# Tuning a nanobody against a HicB-like antitoxin protein

The target was a protein containing a HicB-like antitoxin domain, from a toxin-antitoxin system.

Target sequence: MTKITKNERTVFLYPDEDGYIIAEVPSLPGCISQGETRQEALQNIQEAITLHLEVLEERGELIPEDNIEITSVKL

Starting nanobody: DVQLVESGGGLVQPGGSLRLSCAASGRTSSINVMGWFRQAPGKEREFIGAIFVRRGRTYYALSEKGRFTISRDNSKNTLYLQMNSLRPEDTAVYYCAANDRPFFAALSFEYWGQGTLVTVSS

A model of the two together, with the target as the first chain:
């Protein structure tokens, strides 16, 4: 996977216990969506991100950078 | 419209427990997500967690330390926040919130209750 471009936000996708797809945005805590499919979860998280950023802008707060490095460590 | 009314707040000693309730009324069938927030004096409103009401799935803020539990009763019109091992830092006004969409962003909920005060004496 190549690096994320400037107009993108890193999204974590994972299934819950009931098979729904959960989307979270690590750079925007509390920005979460659910979908029955991957496509639905991504569509929903895009709307959630937009609303989250609008609130930050309205409050004059800093927009967090999406400087996420994805890596792993051995256990 | 949807109305949310919190109750159960009050004075509690450190280490104690408290259960908050949020009664929803009005057009409750449109609700997809309910959540709990709190706001301490002089601070921004803080997201605690949310529940996707159709399936009962809960999500908690990363800062939440496992002392709080969100649930709904069988009527599906009342949301609960069980708070255990309370500390003076938990003193805040606690708000219930709801959203018509199958997603949420912190502080972007459409409907809000009036809040209920929780005071934890030091």
């Amino acid at each position: 996977m190549t690096k994320i471009t400037k107009n993108e936000r890193t999204v974590f996708l994972y299934p819950d216990e009931d098979g729904y797809i959960i989307a979270e945005v690590p750079s925007l805590p509390g920005c979460i969506s659910q979908g029955e499919t991957r496509q639905e979860a991504l569509q929903n998280i895009q709307e959630a991100i937009t609303l989250h950023l609008e609130v930050l802008e309205e409050r004059g707060e800093l927009i967090p950078e999406d400087n996420i490095e994805i890596t792993s460590v051995k256990l | 419209d949807v109305q949310l009314v919190e109750s159960g707040g009050g004075l509690v000693q450190p280490g104690g427990s408290l259960r908050l309730s949020c009664a929803a009324s009005g057009r409750t069938s449109s609700i997809n997500v309910m959540g709990w927030f709190r706001q301490a004096p002089g601070k921004e409103r803080e997201f605690i967690g949310a529940i996707f009401v159709r399936r009962g799935r809960t999500y908690y803020a990363l800062s939440e330390k496992g002392r709080f539990t969100i649930s709904r009763d069988n009527s599906k019109n009342t949301l609960y926040l069980q708070m255990n091992s309370l500390r003076p830092e938990d003193t805040a006004v606690y708000y219930c919130a709801a959203n018509d969409r199958p997603f949420f962003a912190a502080l972007s909920f459409e409907y809000w209750g009036q809040g209920t005060l929780v005071t934890v004496s030091s």

The site combined target strands, including I32, S33 and Q34, with a helical face running from N44 to R59. Nearby lay a loop at P29 and G30 and the acidic stretch D16, E17 and D18.

Numbering ran sequentially along each chain, not by an antibody scheme, and every mutation was in the binder. All structures and binding effects were computed, and none was tested experimentally.

## R54->K/R57->L

We begin in CDR2, where one arginine became lysine and another leucine. The starting design had no reliable bound position, so their partners were unknown. Computed binding stayed about level, and the start remained the running best. This variant could not be placed reliably either.

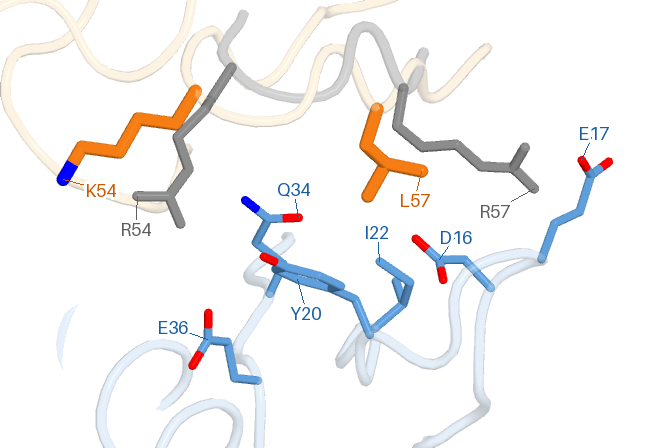
R54->K/R57->L near target D16, E17, Y20 and Q34, with old side chains gray, new ones orange and target residues blue. In every panel, a dashed line is a polar contact in that particular model; the text goes by what most predictions agree on, which may be fewer bonds.

## Y59->I/A105->L

Isoleucine replaced a CDR2 tyrosine, and leucine a CDR3 alanine, neither with known contacts. The pair came out behind in the prediction. Losing the tyrosine or enlarging the alanine might have been responsible, but no dependable structure distinguished the two.

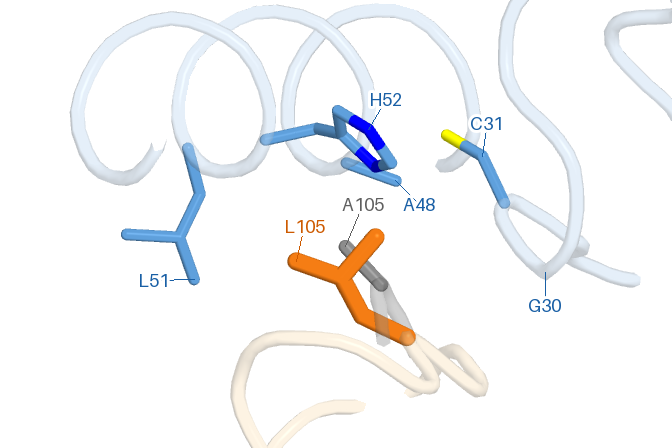
A105->L beside target G30, C31, A48, L51 and H52.

## F103->L

In CDR3, a phenylalanine with undefined partners gave way to leucine, still hydrophobic but without the ring. The prediction hardly moved, and the binder's placement stayed uncertain.

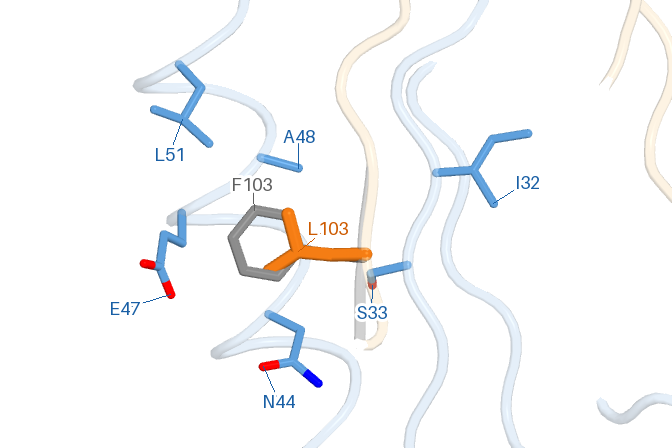
F103->L among target S33, N44, E47, A48 and L51.

## R101->I

This mutation exchanged a CDR3 arginine, its contacts also unknown, for a branched hydrocarbon. By the model, the variant was about as likely to bind as the start, and no clear binding mode emerged.

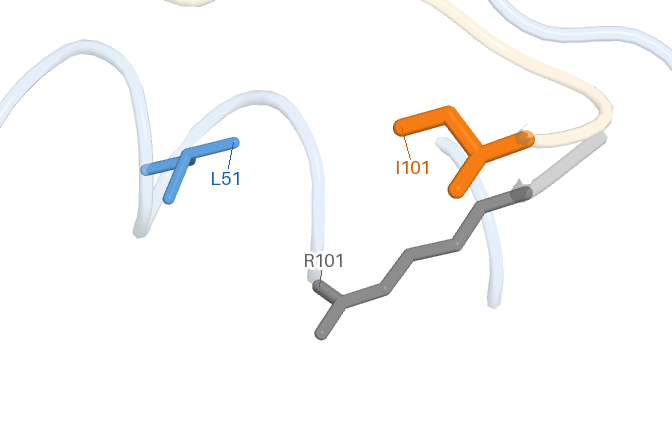
R101->I next to target L51.

## F52->P/F104->Q

Two phenylalanines without assignable contacts changed together, to proline in CDR2 and glutamine in CDR3. The combination was computed to be unfavorable. Proline restricts the backbone and glutamine is much more polar than phenylalanine, so either could have hurt, but there was no trustworthy complex to inspect.

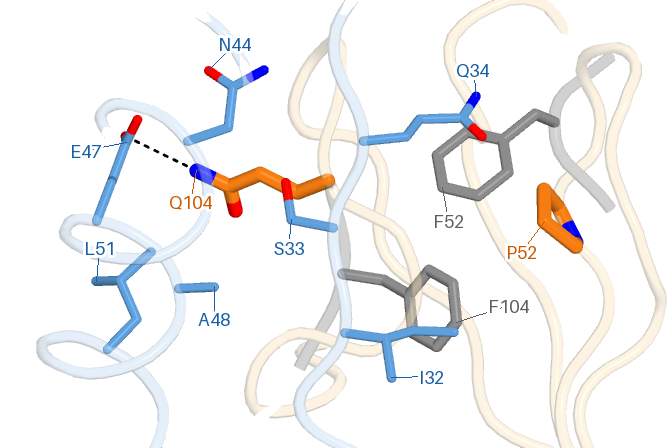
F52->P/F104->Q with target I32, S33, Q34, N44 and L51.

## F104->Y

Here binder F104, still without known partners, kept its ring and gained a hydroxyl. Predicted binding was essentially unchanged, and the docking remained unresolved.

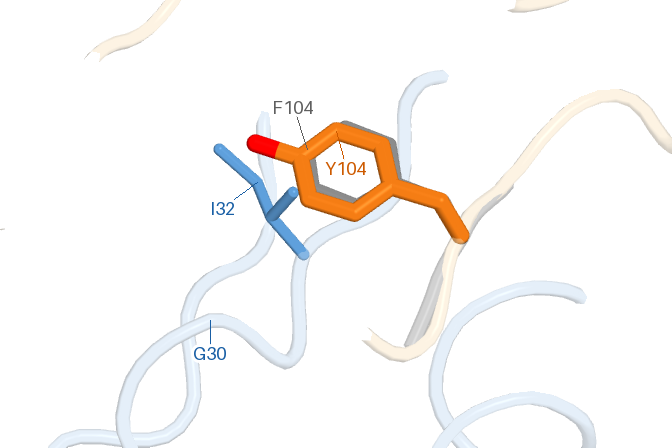
F104->Y beside target G30 and I32.

## P102->L/L107->Q

A CDR3 proline became leucine, while a leucine further along became glutamine. Neither had established contacts. The variant drew level with the start in the prediction, and its uncertain geometry could not show whether the mutations were harmless or offset each other.

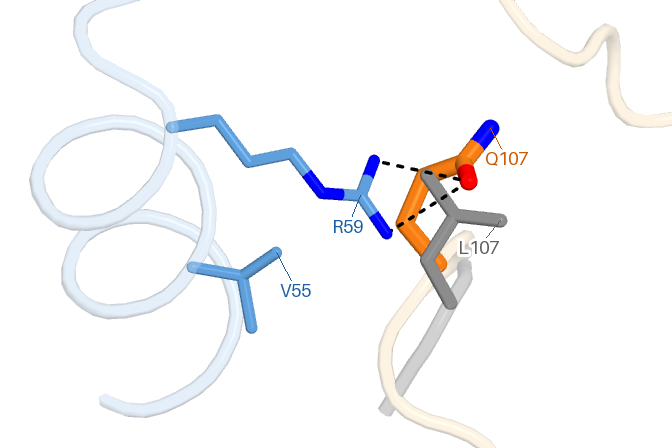
L107->Q near target V55 and R59.

## F103->Y

Binder F103, whose surroundings were still undefined, became tyrosine. Computed binding held about steady, so the start stayed the running best.

This variant did, however, take up a definite position. Y103 rested against target S33, N44, E47, A48 and L51 and hydrogen-bonded to E47. That suggested room for an aromatic ring between strand and helix, though these contacts brought no clear overall gain.

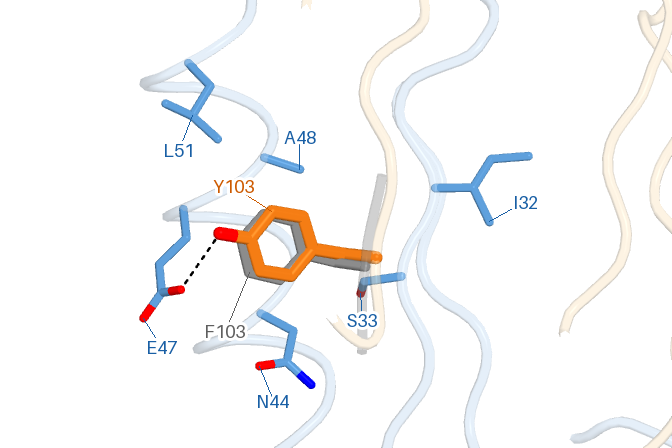
F103->Y among target S33, N44, E47, A48 and L51.

## P102->L/F103->Q

Neighboring CDR3 residues, both lacking defined contacts in the start, became leucine and glutamine. The model saw little difference and gave no dependable arrangement. With so uncertain a baseline, a tie said little about what either position needed.

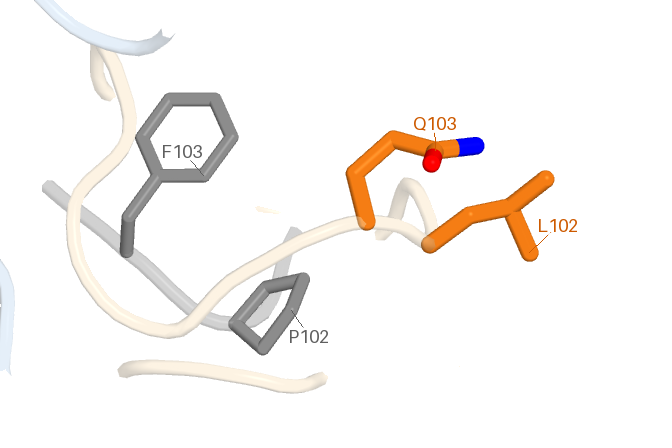
P102->L/F103->Q, with the old binder laid onto the new pose and no target residue close enough to draw.

## R55->H

Back in CDR2, an arginine with no identified partner became histidine, shorter and mostly uncharged. The mutation was computed to be roughly neutral, with placement still unclear, and the start remained the running best.

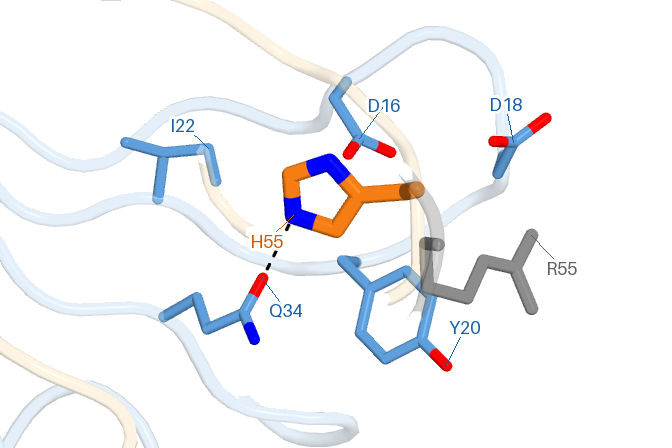
R55->H near target D16, D18, Y20 and Q34.

## A106->G/S108->A

Two small CDR3 residues with unknown contacts were trimmed: A106 lost its methyl and S108 its hydroxyl. Computed binding went up, and this variant became the running best.

The complex was now well defined. G106 formed a backbone-to-backbone hydrogen bond with target G30, and A108 lay against target L51. Glycine may have let the loop bend close enough for that bond, while alanine probably suited a leucine neighbor better than polar serine did. Because the mutations came together, neither could take the credit alone.

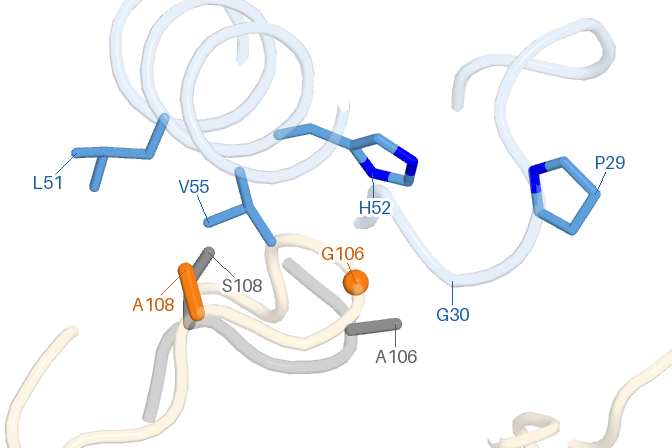
A106->G/S108->A with target P29, G30, L51, H52 and V55.

## R101->T

In the new running best, binder R101 leaned on target L51. With threonine in its place, the modelled interface improved, and the mutation was carried forward.

T101 had no persistent target contact. Elsewhere, binder L62 in the framework met target P26, and binder L107 met target V55, although binder R45 also approached the similarly charged target R59. A shorter side chain may have let the nanobody settle differently. Removing the charge was apparently not sufficient in every setting, since isoleucine had made no difference in the starting design.

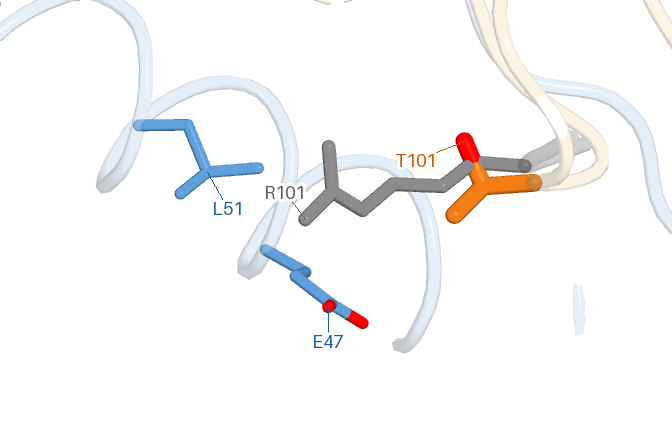
R101->T beside target E47 and L51.

## F109->M

CDR3 residue F109, which made no lasting contact with the target, became the more flexible methionine. This variant came out ahead in the prediction and took over as the running best.

M109 made no lasting contact either, but its loop engaged differently. Binder P102 gained a backbone-to-backbone hydrogen bond with target Q34 and packing against N44. Binder F104 shifted its packing from target I32 to G30, binder A105 left target A48, and binder R45 no longer sat near target R59. The benefit was probably indirect, arising from loop shape and reduced charge repulsion.

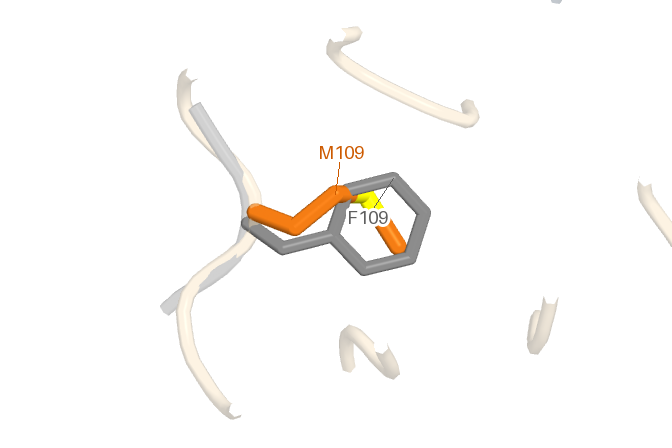
F109->M, with no target residue close enough to draw.

## A108->L

Binder A108, whose methyl touched target L51, was enlarged to leucine. The modelled interface deteriorated sharply, and alanine stayed.

L108 contacted target V55 instead. The backbone hydrogen bonds from binder P102 to target Q34 and from binder L107 to target H52 disappeared. Binder A105 gained a backbone bond to H52, and binder E44 moved away from the similarly charged target E61, but these evidently did not compensate. The branched side chain likely displaced the loop.

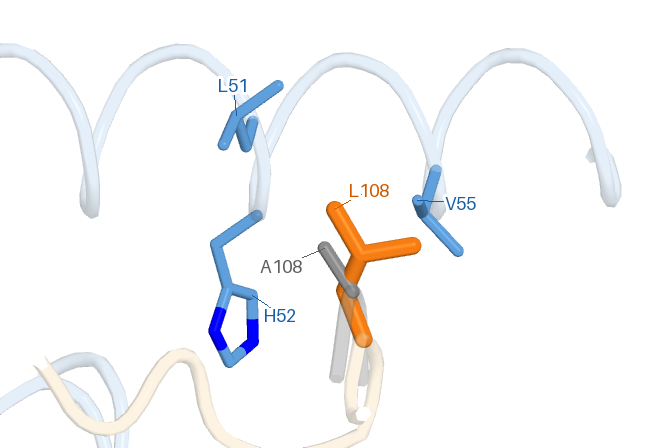
A108->L against target L51, H52 and V55.

## F52->N/F103->L

Binder F52 covered target I32, S33 and Q34, while F103 touched target S33, N44, E47, A48 and L51. Changing them to asparagine and leucine made the nanobody less likely to bind, by the model, and neither mutation was kept.

N52 hydrogen-bonded to Q34 but gave up the ring's packing, and L103 no longer reached S33 or L51. Binder P102 lost its contacts with target Q34 and N44, while binder F104 shifted back from target G30 to I32. Reduced aromatic coverage was a plausible cause, though the blame could not be divided: F103->L alone had been neutral, but only in the poorly defined start.

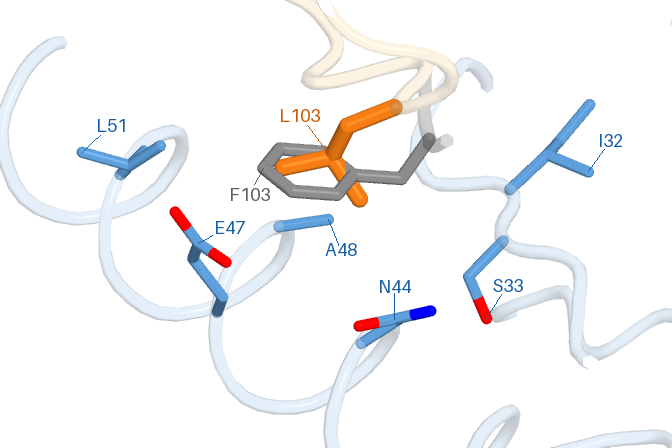
F103->L among target S33, N44, E47, A48 and L51.

## A108->Y

Tyrosine replaced binder A108 at its contact with target L51. Computed binding went down, leaving the running best unchanged.

Y108 touched both L51 and V55, and binder A105 gained packing against target A48 and L51. Yet binder P102 lost its bond to target Q34 and its contact with N44. As with leucine, extra bulk seemed to disturb backbone pairing. Tyrosine cost less despite being larger, so shape probably mattered too.

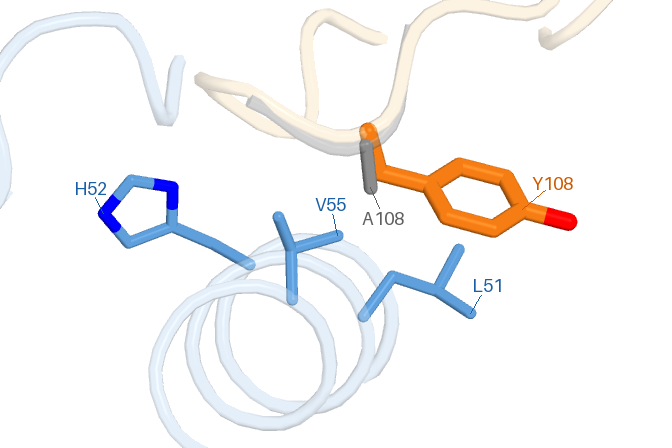
A108->Y against target L51, H52 and V55.

## A106->G/S108->A/R101->T/F109->M

The overall best design carried these four mutations and came out far ahead of the start in the prediction, with a confidently modelled interface.

Final nanobody: DVQLVESGGGLVQPGGSLRLSCAASGRTSSINVMGWFRQAPGKEREFIGAIFVRRGRTYYALSEKGRFTISRDNSKNTLYLQMNSLRPEDTAVYYCAANDTPFFAGLAMEYWGQGTLVTVSS

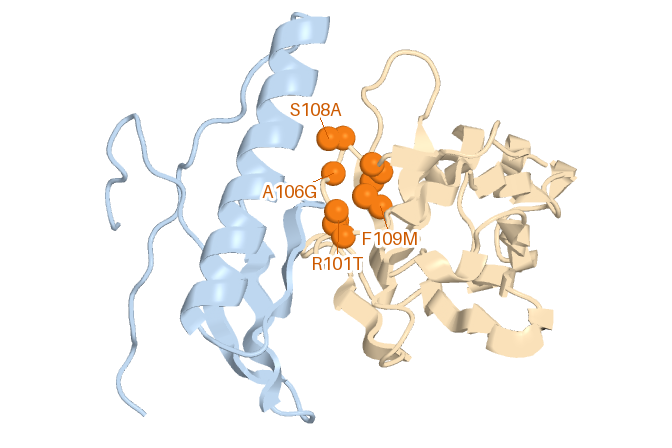
The whole final complex, with the target pale blue, the binder pale orange and side chains that differ from the start as orange spheres.

So what did this target want? The predictions favored a CDR3 that bonded through its backbone: binder P102, F104, G106 and L107 to target Q34, I32, G30 and H52, respectively. Aromatic F103 bridged the target's strand and helix, while hydrophobic L107 and small A108 lay along the helix. Glycine at 106, paired with that alanine, appeared to support this fit, as did T101 and M109 indirectly.

Outside CDR3, binder F52 covered the strand, and framework F47 and L62 met the target loop from P26 to G30. Positively charged binder R55 and R57 formed salt bridges with the acidic stretch, and Y59 hydrogen-bonded to target D16, although no variant established that these contacts were essential.

The predictions argued against bulk at 108 and against giving up the rings at 52 and 103 together. Above all, they favored side chains that left the CDR3 backbone paired with the target, even when a larger one offered more packing.